Reading an antibody interface with the toxin RelE

The target is the addiction module toxin RelE from Desulfovibrionaceae: MNKVDWERPLTEDEKEFLEHMIEGLPNYIARQRVHIFLGGWFEGKTLANADLNGDGPRSMIKGGRRVLYETRDLVEWAIRYFGIKRIENKLLFVRARAA

The starting binder is an antibody Fv: VH: QVQLVQSGAEVKKPGASVKVSCKAFGYTSAPYSDHWVRQAPGQGLEWVGWIKGPDGRTNYAQKFQGRVTMTRDTSISTAYMELSRLRSDDTAVYYCARSDFDVLYQRLSVYWGQGTMVTVSS VL: DIQMTQSPSSVSASVGDRVTIACRASQSVFVQLNWYQQRPGKAPQLLIYAASVLHSGVPSRFSGSGSGTDFTLTINSLQPEDFATYYCQQYFGSSFTFGGGTKLEIK

The site on RelE centers on a helix carrying Phe17, His20, Met21 and Glu23, a loop from Gly24 to Asn27, a short strand from Tyr28 to Ala30, and a helical stretch from Arg33 to Gly40. The antibody's heavy-chain CDR-H2 surrounds target Glu23, while CDR-H3 reaches across the loop and strand toward target Arg66 and Leu68. The light chain covers mostly hydrophobic residues on the helices.

What follows is a ranked series of candidates, each compared with the parent, meaning the best design so far. Numbering runs sequentially along each chain and follows no antibody scheme. All structures and binding effects here are computed predictions, with no experimental measurements behind them.

How would binding shift if the antibody took on heavy-chain Phe101Trp?

Result: It would probably strengthen, and this candidate becomes the parent. In CDR-H3, phenylalanine rests against target Pro26 and Phe37. Tryptophan keeps both and adds target Leu25, suggesting that its larger ring fills this hydrophobic patch better. Heavy-chain Gln106 also settles against target Pro26 and Phe37, though heavy-chain Asn59 loses its hydrogen bond to target Glu23.

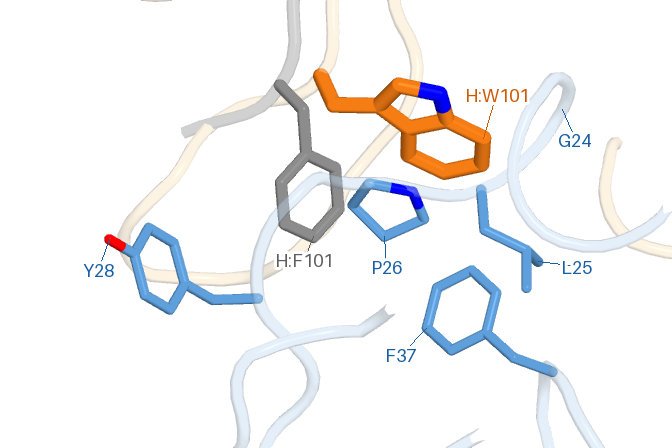
Heavy-chain Phe101Trp, with the old side chain in gray, the new one in orange, and target residues including Leu25, Pro26 and Phe37 in blue. Each close-up shows one of several predicted models, with close polar atoms joined by dashes; the text goes by what most predictions agree on, which may be fewer bonds.

Is heavy-chain Gln106Asp good or bad news for binding?

Result: Very bad news, by prediction, so the parent stays. This CDR-H3 glutamine fits among target Pro26, Tyr28, Ile29 and Phe37 and hydrogen-bonds to the backbone of target Ala30. The candidate cannot be placed reliably, so its contacts are unknown. Aspartate is shorter, charged and lacks a side-chain hydrogen-bond donor, all plausible drawbacks here.

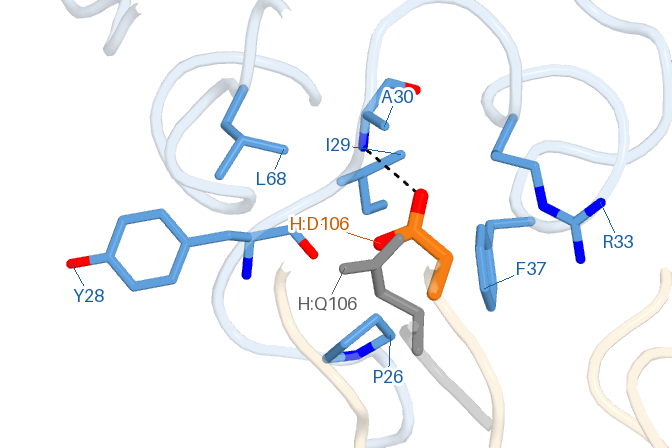
Heavy-chain Gln106Asp with target Pro26, Tyr28, Ile29, Ala30 and Phe37.

Is heavy-chain Tyr105Phe expected to raise or lower affinity?

Result: It is expected to do neither, and the parent is kept. Both residues hydrogen-bond to target Arg33 through the CDR-H3 backbone, which probably explains why the tyrosine hydroxyl is dispensable.

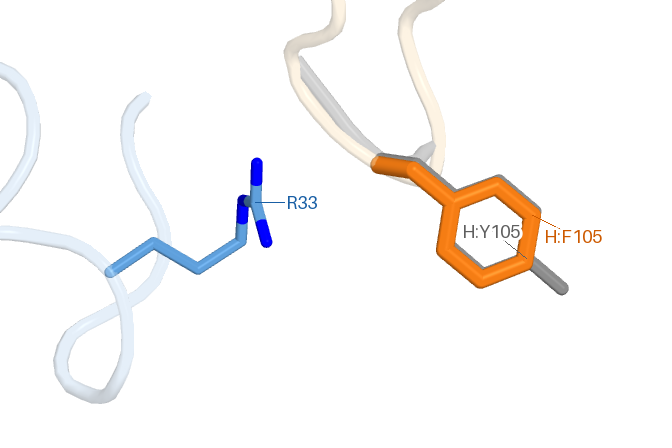
Heavy-chain Tyr105Phe beside target Arg33.

What's the binding verdict on heavy-chain Tyr105His with light-chain Val53Leu?

Result: Unfavorable, with weaker predicted binding, so neither change is kept. Histidine preserves the backbone bond to target Arg33, and leucine in CDR-L2 touches target Ile36 as valine does. Farther away, heavy-chain Trp50 and Lys52 lose contacts with target Glu23. The local contacts do not explain the decline, and neither change can be singled out.

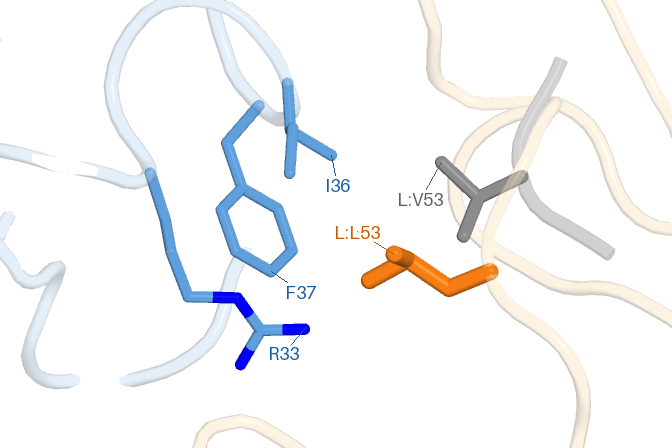
Light-chain Val53Leu with target Arg33, Ile36 and Phe37.

How would binding respond to heavy-chain Gln106Met with light-chain Phe30Met?

Result: It would likely weaken greatly, and the parent stands. Heavy-chain Met106 still lies against target Tyr28, Ile29 and Phe37 but lacks glutamine's hydrogen bond to target Ala30. In CDR-L1, light-chain Met30 keeps target Met21 but trades target Phe17 for Leu38, Trp41 and Phe93. The new hydrophobic contacts apparently cannot replace the old arrangement, though either change could be responsible.

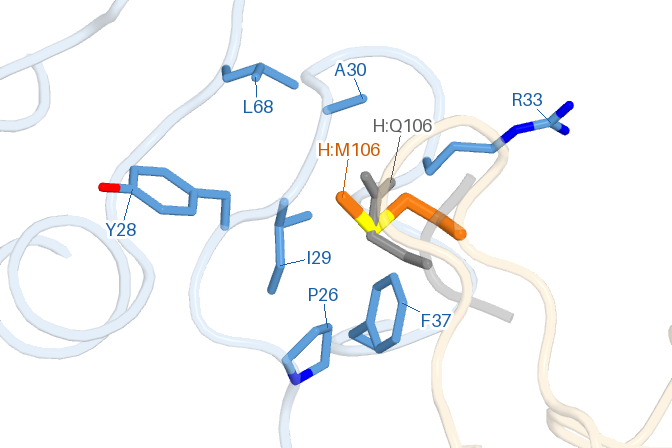
Heavy-chain Gln106Met with target Tyr28, Ile29, Ala30, Arg33 and Phe37.

Would light-chain Gln32Tyr be good or bad news for binding?

Result: Bad news, as modelled binding weakens, and the change is dropped. This CDR-L1 glutamine hydrogen-bonds to the backbone of target Met21 and touches target Gly24 and Leu25. Tyrosine leans on target Met21 and Leu25 but bonds to the backbone of target Phe37 instead. Its bulk may unsettle the fit, since light-chain Phe92 loses target Phe17 and heavy-chain Trp50 loses target Glu23.

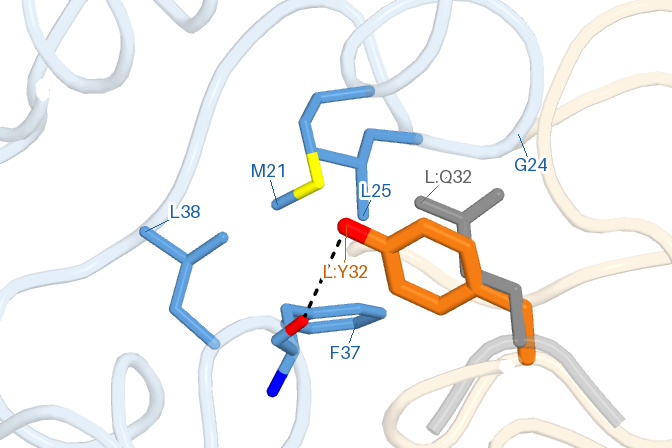
Light-chain Gln32Tyr with target Met21, Gly24, Leu25 and Phe37.

Should light-chain Ser28Met/Phe92Glu enhance or reduce affinity?

Result: It is expected to reduce it sharply, so the parent remains. Light-chain Ser28 in CDR-L1 has no consistent target contact, whereas Phe92 in CDR-L3 sits against target Phe17, His20 and Met21. No dependable bound structure emerges for the candidate. Putting a charge on that largely hydrophobic helix face is a plausible cause, but the changes are not tested separately.

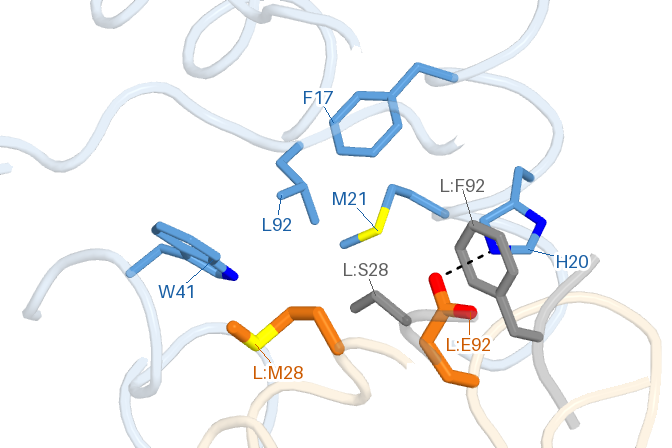
Light-chain Ser28Met/Phe92Glu with target Phe17, His20, Met21, Trp41 and Leu92.

What's the verdict on heavy-chain Pro31Asp with light-chain Tyr91Phe?

Result: Favorable, with stronger predicted binding, and both changes enter the parent. In CDR-H1, proline only grazes target Asn27. Aspartate nestles against target Pro26 and Asn27 and hydrogen-bonds to the latter's backbone and side chain. In CDR-L3, phenylalanine has less contact with target Gly24 than tyrosine does. The new polar bonds offer a reasonable explanation, although the gain belongs to the pair.

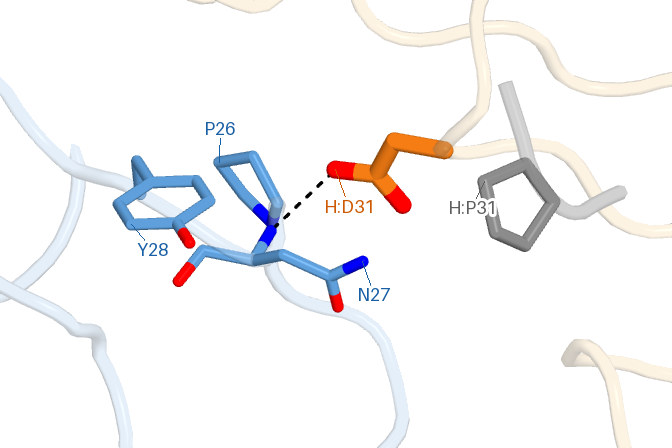
Heavy-chain Pro31Asp with target Pro26, Asn27 and Tyr28.

How would binding shift with heavy-chain Tyr105Thr and light-chain Val31Thr?

Result: It would probably stay about the same, and neither change is carried forward. Heavy-chain Thr105 retains the backbone bond to target Arg33. In CDR-L1, light-chain Thr31 exchanges valine's contact with target Phe37 for contact with target Gly39 and a hydrogen bond to the backbone of target Ile36. This may be a roughly even trade.

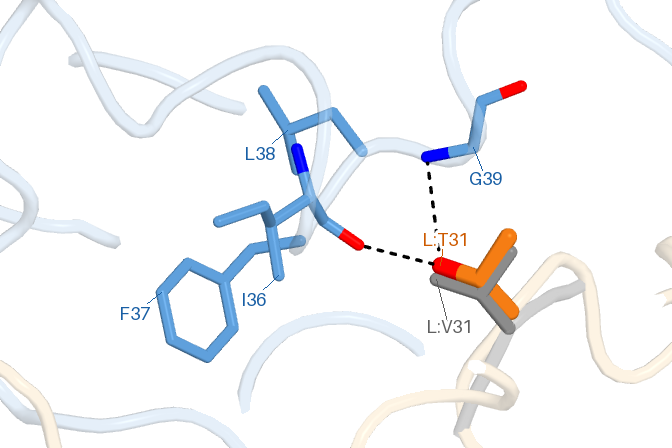
Light-chain Val31Thr with target Ile36, Phe37, Leu38 and Gly39.

Is heavy-chain Tyr105Thr alone good or bad news for binding?

Result: Neither, according to the prediction, so the parent is unchanged. The backbone bond to target Arg33 survives removal of the whole ring, suggesting that the aromatic side chain contributes little.

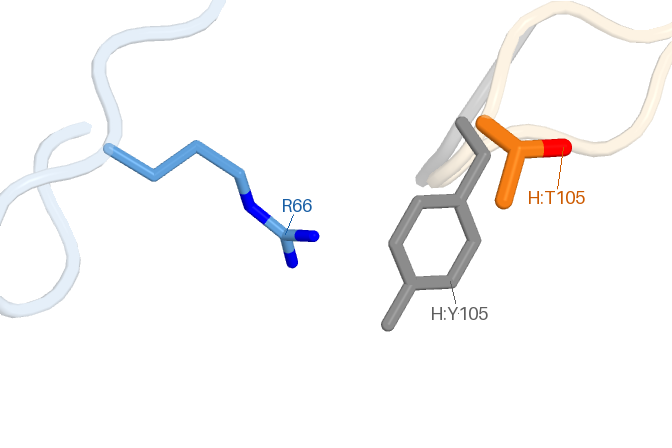
Heavy-chain Tyr105Thr beside target Arg66.

Is heavy-chain Gln106Glu expected to raise or lower affinity?

Result: It is expected to lower it greatly, and the parent stays. Glutamate has nearly glutamine's shape, yet it gives up the hydrogen bond to target Ala30 and the surrounding packing, forming salt bridges with target Arg33 and Arg66 instead. Heavy-chain Tyr105 also loses its backbone bond to target Arg33. Together with the aspartate and methionine candidates, this suggests that the pocket suits a neutral amide able to both pack and hydrogen-bond.

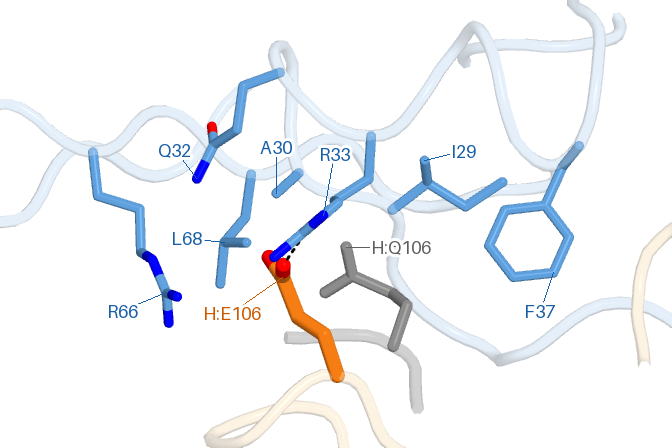
Heavy-chain Gln106Glu with target Ile29, Ala30, Arg33, Phe37 and Arg66.

What's the binding verdict on heavy-chain Leu104Glu/Tyr105Thr?

Result: Unfavorable, with weaker computed binding, so the pair is set aside. In CDR-H3, leucine's packing against target Arg66 gives way to a hydrogen bond from glutamate's backbone, with no salt bridge. Threonine keeps the bond to target Arg33 and makes little difference alone, which points to heavy-chain Leu104Glu. Its charge may be paying a desolvation cost without gaining a partner.

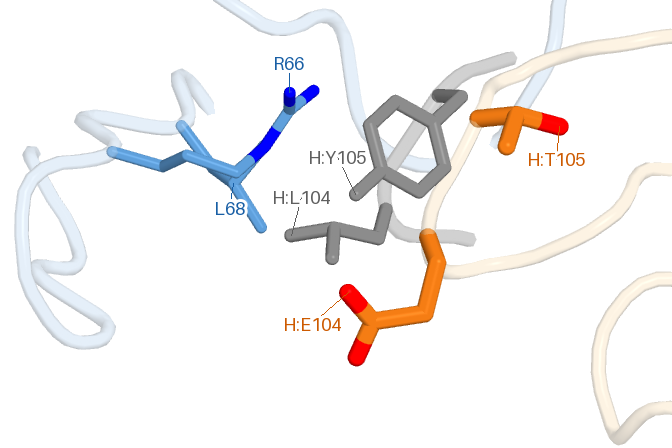
Heavy-chain Leu104Glu/Tyr105Thr with target Arg66 and Leu68.

How would binding respond to light-chain Phe30Leu/Gly93Thr?

Result: It would likely become much weaker, and the parent is kept. Phenylalanine contacts target Phe17, Met21 and Trp41, while leucine keeps only Trp41 and moves toward target Leu38, Gly40 and Phe93. In CDR-L3, glycine's backbone-to-backbone hydrogen bond with target His20 fades to a glancing contact with threonine. Both changes appear to loosen the hold on the same helix, and their effects cannot be separated.

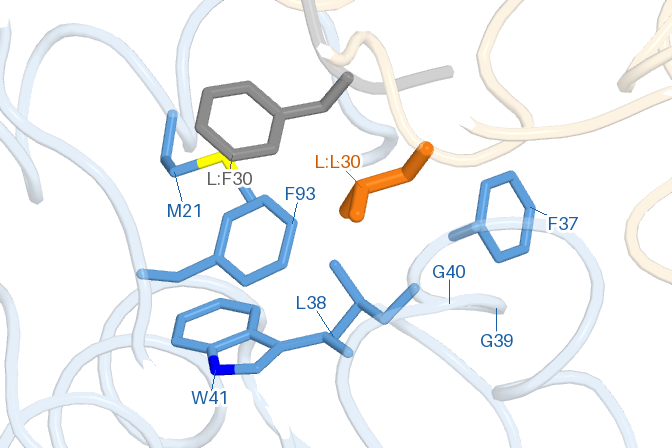
Light-chain Phe30Leu with target Met21, Leu38, Gly40, Trp41 and Phe93.

Would heavy-chain Val103Leu be good or bad news for binding?

Result: Neither, as predicted binding hardly moves, so valine stays. This CDR-H3 valine just brushes target Tyr28 and Leu68, and the longer leucine makes fuller contact with both. The contacts do not explain why that brings no benefit.

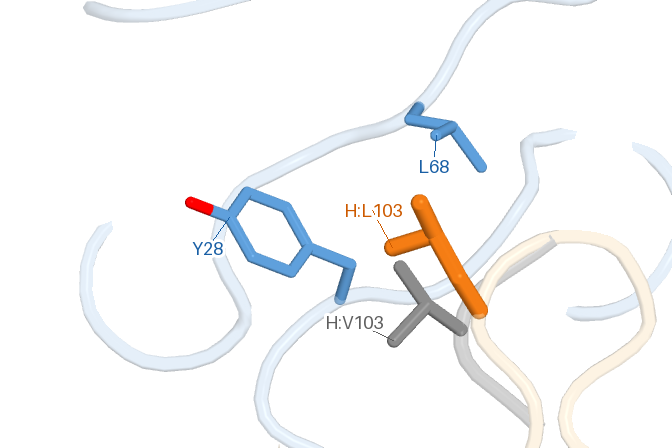
Heavy-chain Val103Leu with target Tyr28 and Leu68.

Should light-chain Val31Gln/Phe91Leu enhance or reduce affinity?

Result: It is expected to enhance it, and this candidate becomes the parent. Where valine rests on target Phe37, glutamine hydrogen-bonds to the backbone of target His35, Ile36, Gly39 and Gly40. Light-chain Leu91, like the phenylalanine it replaces, only skims target Gly24, and it also grazes target His20. A long amide may satisfy the exposed backbone at the helix end more fully than threonine can, though no candidate isolates either change.

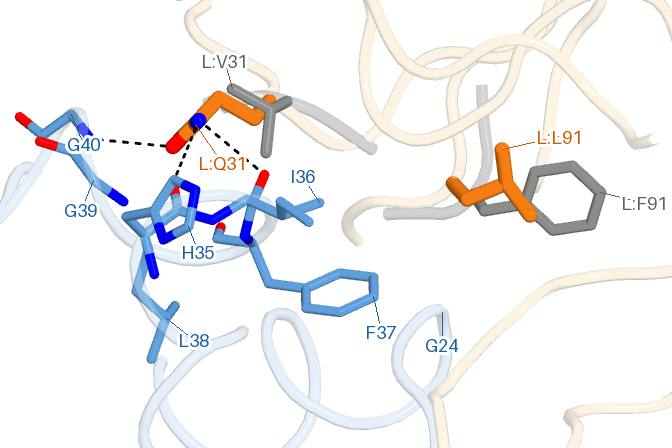
Light-chain Val31Gln/Phe91Leu with target Gly24 and His35 through Gly40.

What's the verdict on heavy-chain Leu104Phe/Arg107Lys?

Result: Indifferent, with no real change in predicted binding, so the parent stands. Leucine here lightly touches target Ala30, Arg66 and Leu68, while phenylalanine lies more firmly against Arg66. Further along CDR-H3, arginine and lysine both scarcely reach target Arg33. Each change preserves the side chain's general character, which may be why the pair is tolerated.

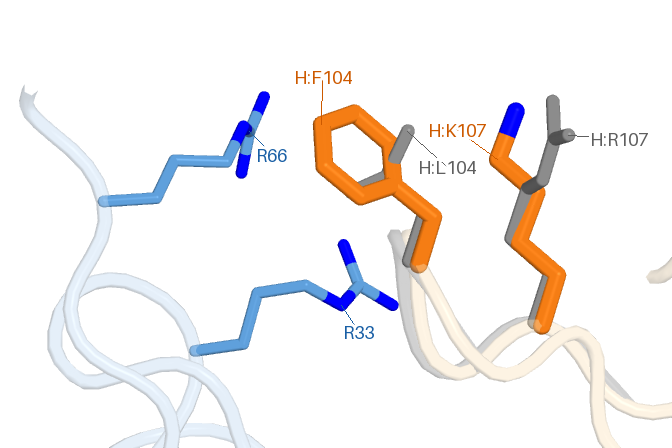
Heavy-chain Leu104Phe/Arg107Lys with target Arg33 and Arg66.

The best design of the series carries heavy-chain Pro31Asp/Phe101Trp and light-chain Val31Gln/Tyr91Leu. It ranks far above the start in predicted binding, and its interface is modelled with confidence.

Its sequence is: VH: QVQLVQSGAEVKKPGASVKVSCKAFGYTSADYSDHWVRQAPGQGLEWVGWIKGPDGRTNYAQKFQGRVTMTRDTSISTAYMELSRLRSDDTAVYYCARSDWDVLYQRLSVYWGQGTMVTVSS VL: DIQMTQSPSSVSASVGDRVTIACRASQSVFQQLNWYQQRPGKAPQLLIYAASVLHSGVPSRFSGSGSGTDFTLTINSLQPEDFATYYCQQLFGSSFTFGGGTKLEIK

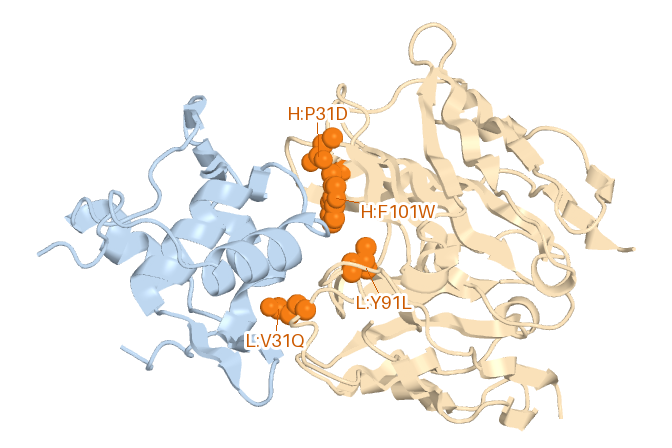
The whole final complex, with the target in pale blue, the binder in pale orange, and side chains that differ from the start as orange spheres.

So what does RelE want from a binder? On hydrophobic surfaces, the predictions favor aromatic rings: heavy-chain Trp101 against target Leu25, Pro26 and Phe37, and light-chain Phe30 and Phe92 against target Phe17 and Met21. Where the target offers backbone, they favor glutamine, most clearly heavy-chain Gln106 at target Ala30, but also light-chain Gln32 at target Met21 and light-chain Gln31 at the helix end around target Gly39. Heavy-chain Asp31 at target Asn27 and light-chain Gly93 at target His20 add further hydrogen bonds. Among these preferences, only heavy-chain Trp101 and Gln106 and light-chain Gln32 rest on single changes, so the others are less certain.

The predictions leave room for leucine at heavy-chain position 103 and for phenylalanine or threonine at heavy-chain 105. They argue against acidic residues at heavy-chain 104 and 106, and probably light-chain 92, and against a bulky ring at light-chain 32. Above all, they favor preserving snug packing and hydrogen bonds to the target's backbone, even when a salt bridge is within reach.